Q: The target is a bacterial cyclase, possibly just one domain of it: MQVTAKVTIQNATYEAWYDFFLSYADRRGNFVKNEKVEKISSNEAKVSFEIIDLEGLTELSASKEIIEKEAEMGVATEII

The starting binder is a nanobody: EVQLVESGGGLVQPGGSLRLSCAASGFISAFAVLSWVRQAPGKGLEWVADIIPGLDITYYVDSVKGRFTISRDNAKKSLYLQMNSLRAEDTAVYYCARAVRLRGGRRLIDHRGQGTLVTVSS

Modelled complex:
């Protein structure tokens, strides 16, 4: 399943978000492939990828660490 | 902190319909699993339906398939359960929940509301 998402970041910069996003790339790579990230602005990114394991991705997304970091940075993700 | 508040329960005749609503507030990720679960009197929790709202992907327990529809209002961040062709066996307290779909098809509920009672009785 191919996905494109708009990421908005209210309480941090794109660079801070991207560093965080990279920090769990190995874990995410078990569930998605062909990931591309585009900086749109200091507070917006566009991410695309193919989901290869949806259940694993939903499980990773529910982890406390990721939820807390995204809430701290004010991250909102919209699948477009 | 996510907060979930259910509404729309009541007394209905067999064969009737009800629509349950869930107001969600707080942070919910794009790949969150939102669910309806229910607890019949004296029984444990039973999973009813899931939605992954960003992907519009839905799942149902076999006993409600074709009768219940889970949906979300994108603008209002509300979750709904349309229940048609209700049966006495559907009598339960219904909870809106955030769930984790685990490998092997198991579900773990990490947040839920206080519930709304649905009674199906002639």
């Amino acid at each position: 399943m191919q996905v494109t998402a708009k990421v908005t970041i209210q309480n941090a910069t794109y660079e801070a978000w991207y560093d965080f996003f990279l920090s769990y790339a190995d874990r995410r790579g078990n569930f998605v492939k062909n990931e591309k990230v585009e900086k749109i602005s200091s507070n917006e990114a566009k991410v695309s990828f193919e989901i290869i394991d949806l259940e694993g991705l939903t499980e990773l997304s529910a982890s406390k660490e990721i939820i807390e970091k995204e809430a701290e940075m004010g991250v909102a993700t919209e699948i477009i | 902190e996510v907060q979930l508040v259910e509404s729309g329960g009541g007394l209905v005749q067999p064969g009737g319909s009800l629509r349950l609503s869930c107001a969600a507030s707080g942070f919910i990720s794009a790949f969150a699993v939102l669910s309806w679960v229910r607890q019949a009197p004296g029984k444990g929790l039973e999973w009813v339906a899931d939605i992954i709202p960003g992907l519009d992907i839905t799942y149902y327990v076999d006993s409600v398939k074709g009768r219940f529809t889970i949906s979300r209002d994108n603008a209002k961040k509300s979750l709904y359960l349309q229940m048609n062709s209700l049966r006495a066996e559907d009598t339960a307290v219904y909870y809106c929940a955030r769930a984790v779909r685990l490998r092997g098809g198991r579900r773990l509920i990490d947040h839920r509301g206080q519930g709304t009672l649905v009674t199906v009785s002639s």

Where do they meet?

A: The site combines a helical stretch of the target, from L54 to A71, with strand residues including M1, F49, T77 and I79. The binder's CDR1 and CDR2 loops cover mostly nonpolar side chains, while CDR3 faces the target's acidic D53, E55 and E59. Numbering runs sequentially along each chain and follows no antibody scheme. All structures here come from a model, and the effects on binding are predicted from them, not measured. Each mutant is compared with the reference, meaning the best design so far.

Q: What happens to the starting binder with V33→L and L55→N?

A: Computed binding goes down sharply. In the reference, binder V33 rests on target T58, and binder L55 lies against target M1 and I79. The mutant has no reliable placement, so its contacts are unknown. A polar asparagine may suit that greasy patch poorly, but the two mutations cannot be judged separately.

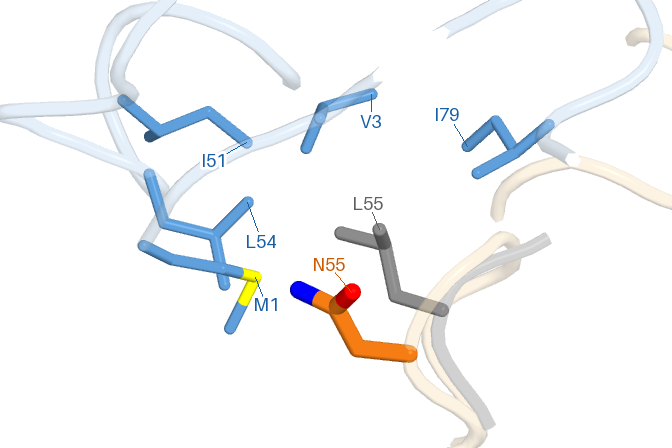
L55→N is overlaid on the reference pose, with the old side chain gray, the new one orange, and target M1, V3, I51, L54 and I79 blue. These views use one predicted model apiece and draw its polar contacts as dashes; some don't hold up in repeat predictions, and the text doesn't count them.

Q: What about V33→S with I52→L?

A: That is a large predicted loss. Binder V33 and I52 normally touch target T58 and L54, about a helical turn apart, and the model cannot dock the mutant with confidence. Both original residues branch close to the backbone, a shape that may fit this helix face, though either mutation could be responsible.

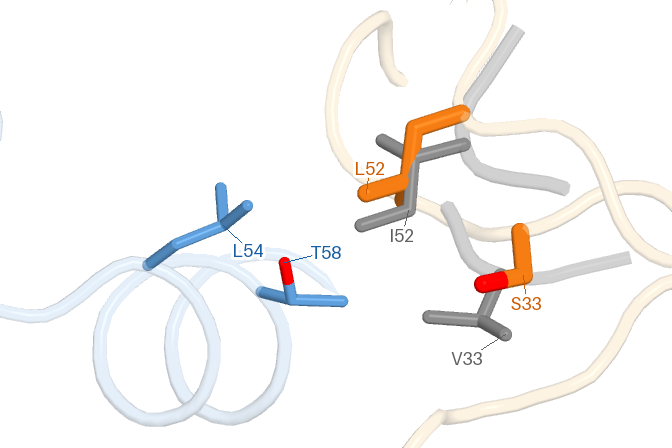
I52→L and V33→S are shown with target L54 and T58.

Q: And L55→Y on its own?

A: Computed binding falls a long way. Leucine's contacts with target M1 and I79 give way to an uncertain pose. This single mutation shows that binder position 55 is sensitive, perhaps because a long, flat ring with a hydroxyl cannot sit where a compact aliphatic side chain does.

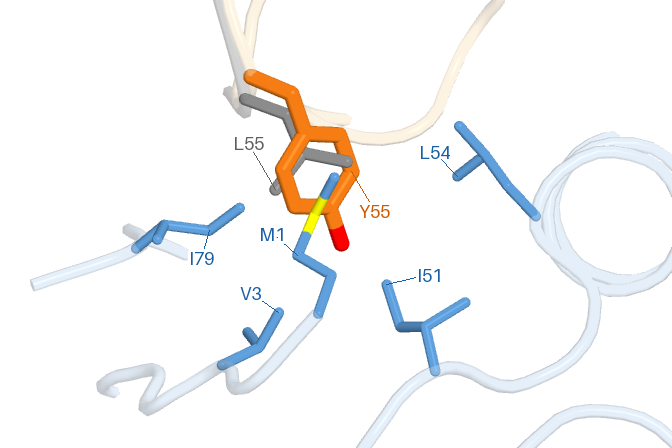
L55→Y appears among target M1, V3, I51, L54 and I79.

Q: How does Y59→V fare?

A: It gives a predicted loss. Binder Y59 only grazes target L54, yet the valine mutant has no dependable binding geometry. So light a contact does not explain the result.

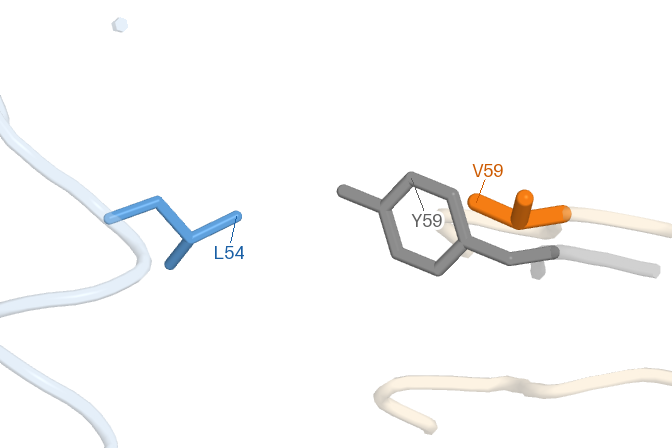
Y59→V is shown beside target L54.

Q: What do L55→G and R103→Y do together?

A: They bring a large predicted loss. Glycine removes the side chain that covers target M1 and I79, and tyrosine removes the positive charge that pairs with target D53. Either could be costly, and there is no trustworthy mutant structure to inspect.

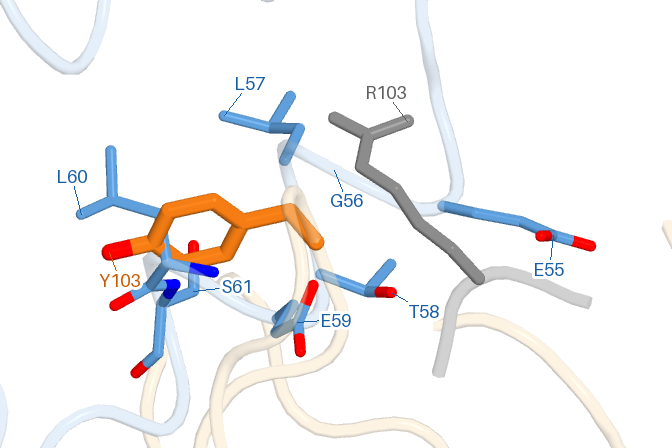
R103→Y is laid onto the reference pose beside target residues E55 through S61.

Q: Suppose the pair is A30→N and R103→T?

A: Computed binding goes down. In the reference, the small binder A30 sits against target T77, and binder R103 forms its salt bridge with target D53. Asparagine adds polar bulk and threonine cannot supply the charge, but the new pose is unresolved and neither effect is isolated.

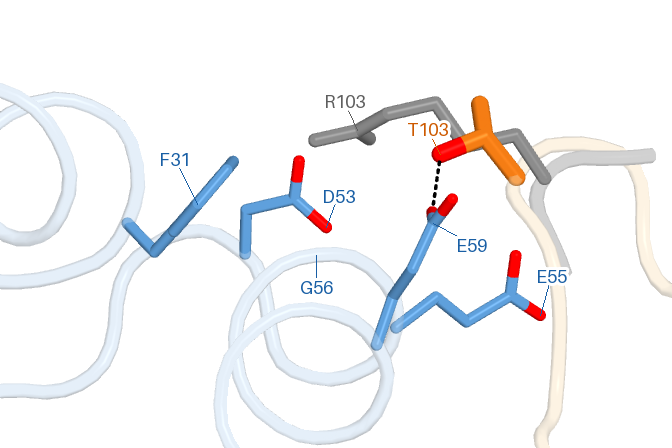
R103→T is shown with target residues including D53, E55 and E59.

Q: What is the effect of I57→L?

A: The result is a predicted loss. Binder I57 touches target M1, whereas the mutant cannot be placed reliably. The two side chains are equal in size and similarly nonpolar, so the position of the branch may be what matters.

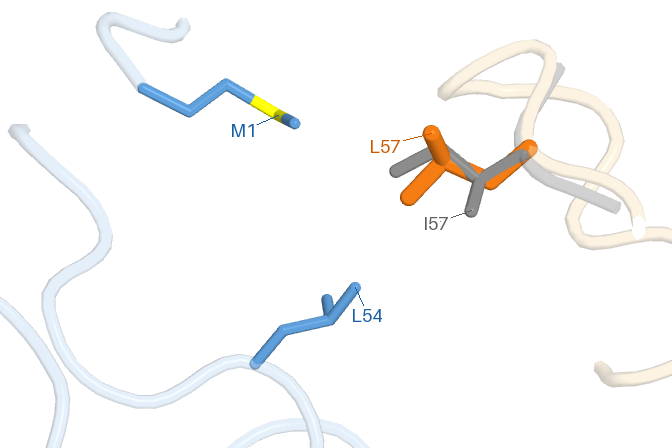
I57→L is drawn with target M1 and L54.

Q: How about F27→Y with G104→E?

A: Computed binding is essentially unchanged, and the starting design remains the reference. Binder F27 lies against target I67, E70 and A71. Tyrosine stays on I67 and E70 and hydrogen-bonds to the latter, but leaves A71. Binder G104 brushes target E55, while its glutamate replacement finds no lasting partner, and binder V100 loses target A62. The new bond may simply offset the lost packing.

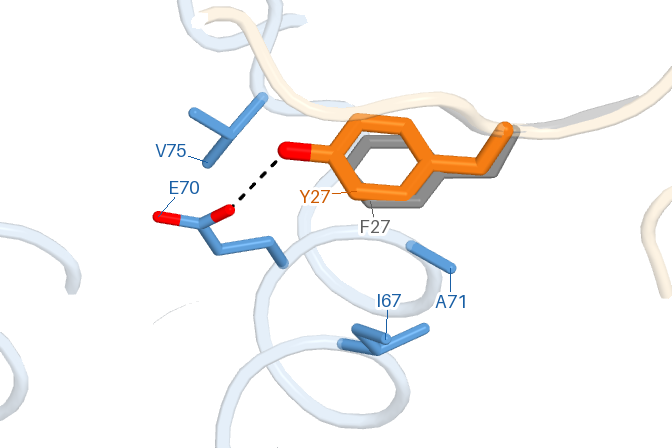
F27→Y is shown against target I67, E70, A71 and V75.

Q: And A30→R with L102→F?

A: This mutant shows a predicted loss. Binder A30 and L102 originally meet target T77 and E59, respectively. Both replacements are bulkier, so crowding is plausible, but the modelled pose is too uncertain to show it.

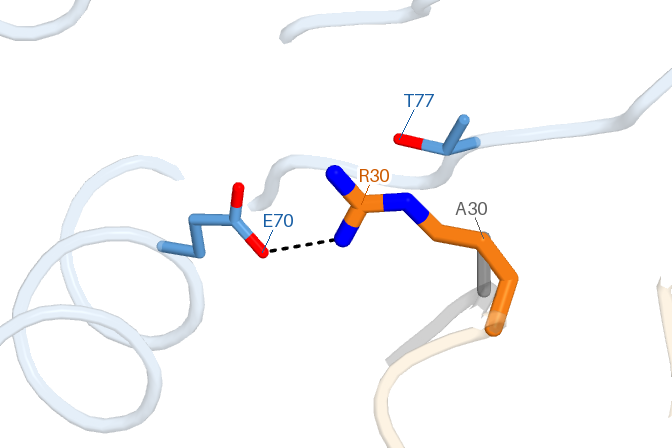
A30→R appears with target E70 and T77.

Q: What does P53→V do?

A: Computed binding goes up by a wide margin, and this mutant becomes the reference. Neither proline nor valine at this CDR2 position makes steady contact with the target, and elsewhere binder L102 loosens its contact with target E59. The contacts therefore do not explain the gain. One possibility is that removing proline's backbone constraint lets the loop present neighbouring I52 and L55 more favorably.

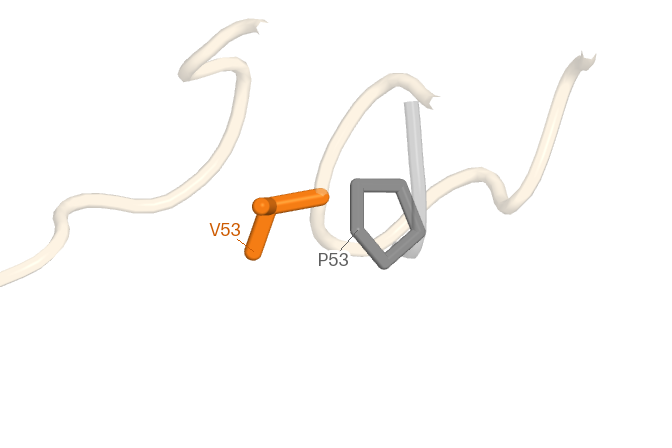
P53→V is shown with no target residue near enough to draw.

Q: With V53 in place, what follows from F27→H and L102→P?

A: There is a predicted gain, and both mutations are carried forward. Histidine keeps phenylalanine's contacts with target I67, E70 and A71, and its polar ring adds a hydrogen bond to E70. Binder L102 only skims target E55 and E59, whereas proline settles against E55. Hydrogen bonds also appear from binder S29 to target E70 and from the binder's A30 backbone to target S61. This comparison cannot divide the credit between the mutations.

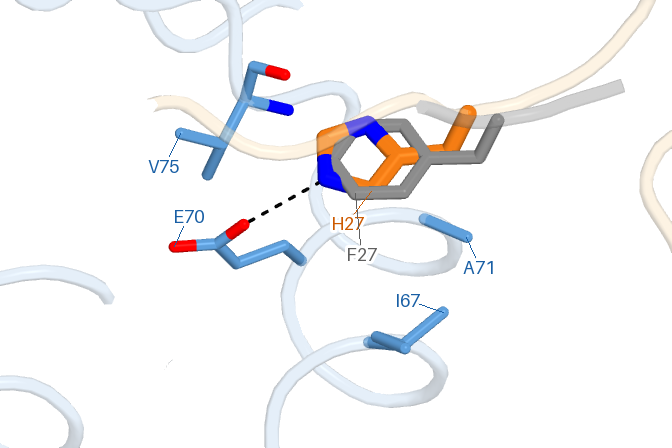
F27→H is drawn beside target I67, E70, A71 and V75.

Q: What about A30→P?

A: Computed binding drops. Proline keeps alanine's contact with target T77 and reaches I79, while the backbone hydrogen bond to target S61 passes from binder residue 30 to F31. However, binder H27 leaves target A71, and binder S29 loses its bond to target E70. The rigid ring seems to shift CDR1 at its neighbours' expense.

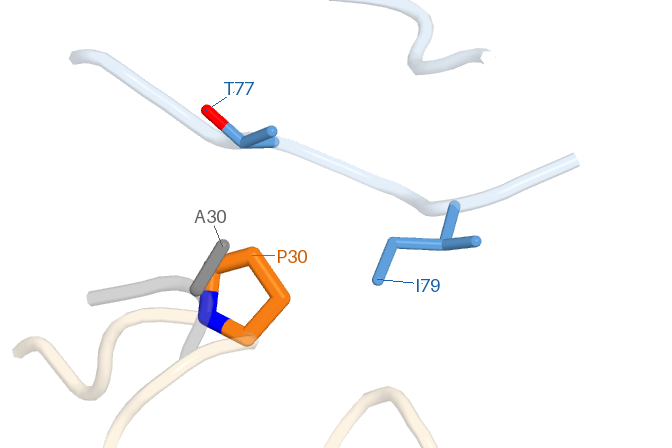
A30→P is shown with target T77 and I79.

Q: How do S29→G and V100→T fare?

A: Computed binding goes up, making this the new reference. Glycine gives up serine's hydrogen bond to target E70, and binder A30 loses its bond to target S61. Where V100 leaned on target E59, T100 uses its backbone to hydrogen-bond with target T58 and the E59 backbone, and it touches A62. Binder R98 now bonds to the target's S61 backbone and lies against I67, while binder R101 meets target E59. A closer seating of CDR3 along the helix may explain the gain, though neither mutation is tested alone.

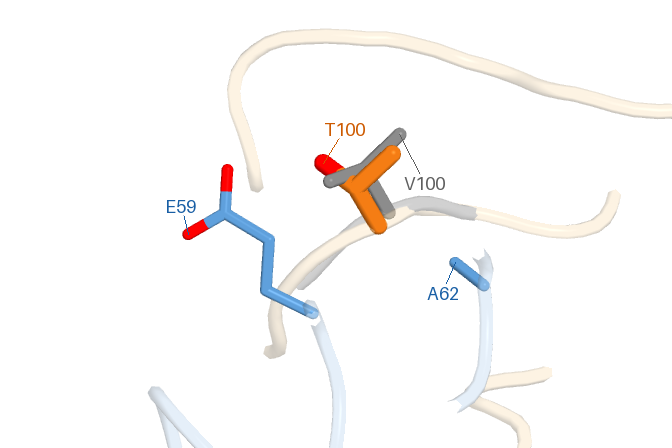
V100→T appears beside target E59 and A62.

Q: What happens with G54→L in the binder?

A: It produces a predicted loss. Glycine hardly reaches target I79, whereas leucine spreads over T77, E78 and I79. Meanwhile binder F31 loses target I79, and binder R98 loses target S61 and I67. The added side chain appears to displace contacts worth more than those it makes.

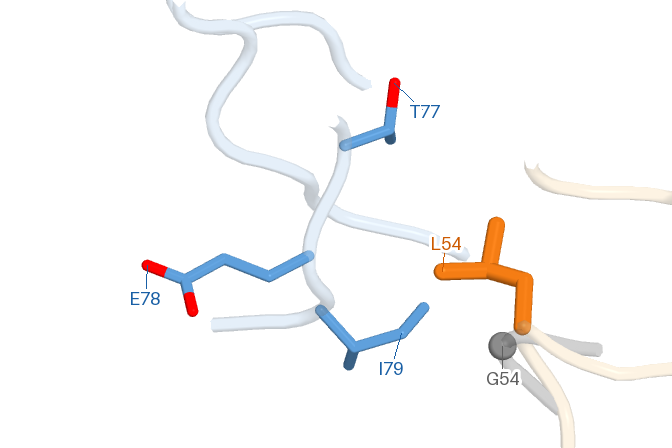
Binder G54→L is shown against target T77, E78 and I79.

Q: And P102→L, which restores the original residue?

A: Computed binding goes down, so proline stays. Both residues touch target E55, but with leucine, binder R98 comes away from target S61 and I67, and binder L55 loses a contact it has in the reference with target L54. This isolates a predicted benefit of proline in the current background, possibly through holding CDR3 in shape.

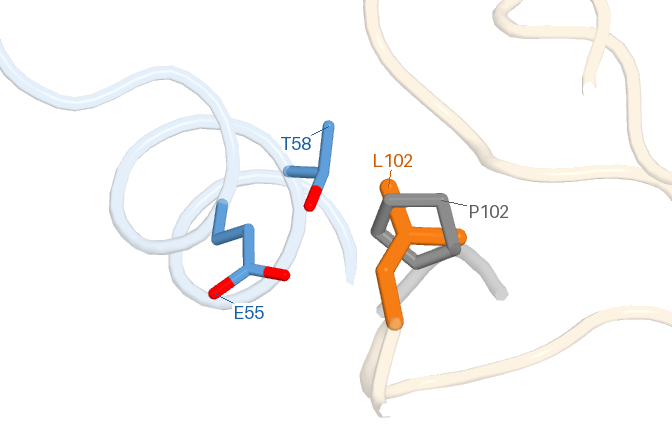
P102→L is drawn with target E55 and T58.

Q: What comes of A30→Q with F31→L?

A: The predicted loss is large. Glutamine extends alanine's contact from target T77 to E78 and I79. Leucine keeps only target L57 from the nonpolar cluster of F49, L57 and I79 that phenylalanine spans. Binder H27 also loses its hydrogen bond to target E70 and its packing against E70 and A71. An underfilled cluster is a plausible cause, but glutamine may contribute.

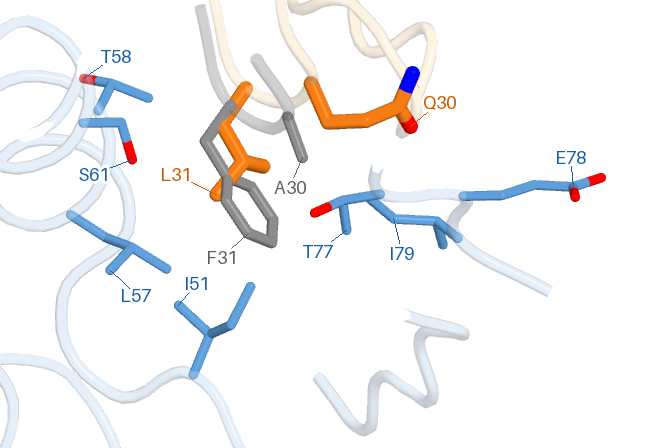
F31→L and A30→Q are shown among target residues including L57, T77, E78 and I79.

Q: How does L55→W compare?

A: Computed binding falls steeply. Leucine covers target M1, L54 and I79, while tryptophan keeps M1 and I79 and trades L54 for V3 and I51. Binder F31 picks up target T58, but binder H27 no longer nestles against target E70 and A71. Accommodating the big ring may shift the binder enough to disturb the other side of the interface.

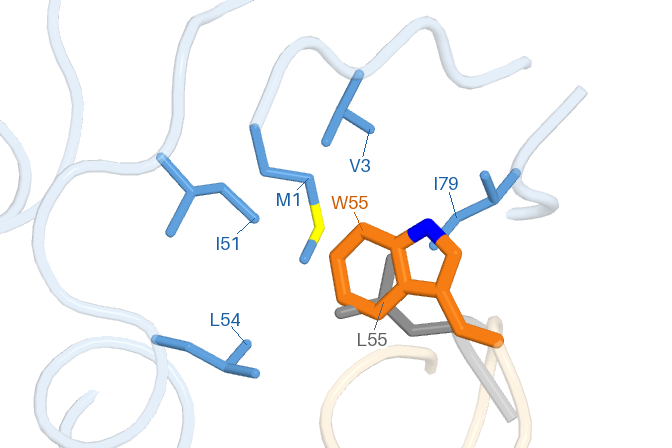
L55→W appears with target M1, V3, I51, L54 and I79.

Q: What does G29→T do?

A: Computed binding holds about level, and the reference keeps glycine. Glycine makes only glancing contact with target E70, whereas threonine hydrogen-bonds to the target's S61 backbone and rests on I67. Binder R98 loses those very interactions, and binder I109 loses target A62. It looks like one binder residue taking over another's job.

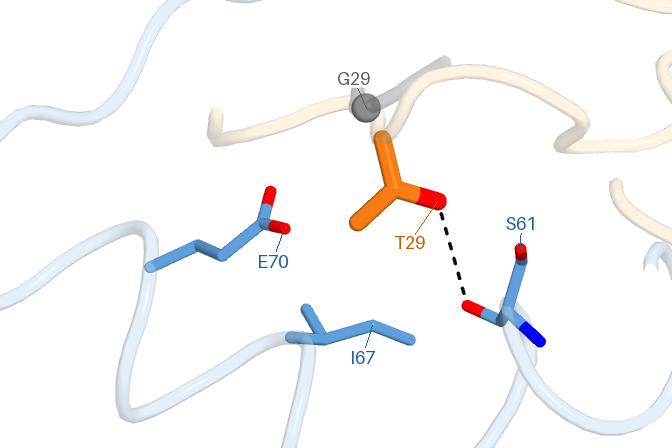
G29→T is shown near target S61, I67 and E70.

Q: And F31→P?

A: That mutation causes a large predicted loss. Proline touches target L57 and T58 but misses F49 and I79, which phenylalanine reaches. Binder A30 picks up target I79, while binder H27 loses its hold on target E70 and A71, hydrogen bond included. Together with the leucine mutant, this suggests that the aromatic ring both fills the nonpolar cluster and positions CDR1, although proline may also distort the backbone.

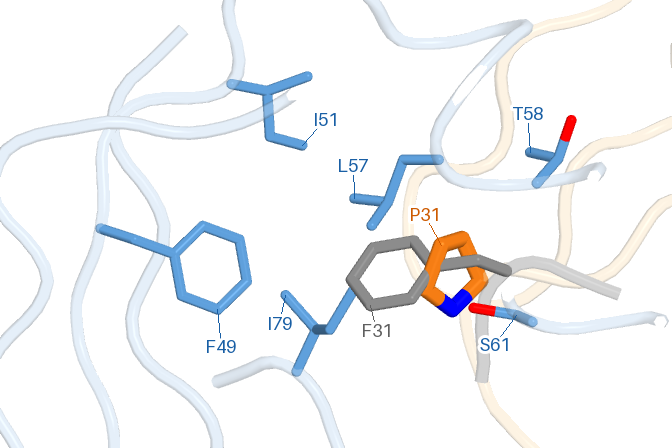
F31→P is drawn among target F49, I51, L57, T58, S61 and I79.

Q: Which design comes out best overall?

A: It is the reference carrying F27→H, S29→G, P53→V, V100→T and L102→P, which has a confidently modelled interface and a large predicted gain over the start: EVQLVESGGGLVQPGGSLRLSCAASGHIGAFAVLSWVRQAPGKGLEWVADIIVGLDITYYVDSVKGRFTISRDNAKKSLYLQMNSLRAEDTAVYYCARATRPRGGRRLIDHRGQGTLVTVSS

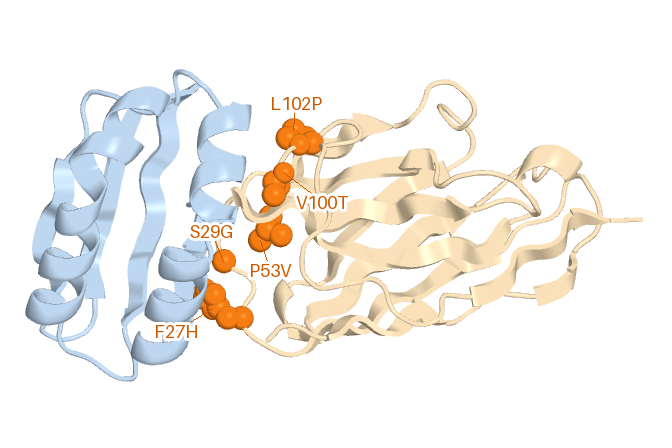
The whole final complex shows the target in pale blue and the binder in pale orange, with side chains that differ from the start as orange spheres.

Q: So what does this target want from a binder?

A: The predictions favor a nonpolar centre with closely matched side chains. That means an aromatic F31 on target F49, L57 and I79, a medium aliphatic L55 on target M1, L54 and I79, and a small A30 against target T77. The binder's branched V33 and I52 cover the helix around target T58, though they are only changed in paired mutations. At one edge, binder H27 offers a ring that both packs and hydrogen-bonds at target E70.

Along the helix, the favored design uses binder R98 and the T100 backbone for hydrogen bonds, with I109 against target A62. Positive charge complements the acidic patch: binder R101 pairs with target E55 and E59, and binder R103 now pairs with E55. Loop shape also seems to count, since the predictions prefer valine to proline at binder position 53, but proline to leucine at 102.

They argue against large rings at binder position 55, a smaller residue at 31, and added bulk at 30 or 54. Binder I57 and Y59 also deserve caution, as replacing either lowers computed binding in the starting design. An extra contact is best judged across the whole interface, because mutants that gain one while dislodging binder H27 or R98 show no predicted gain.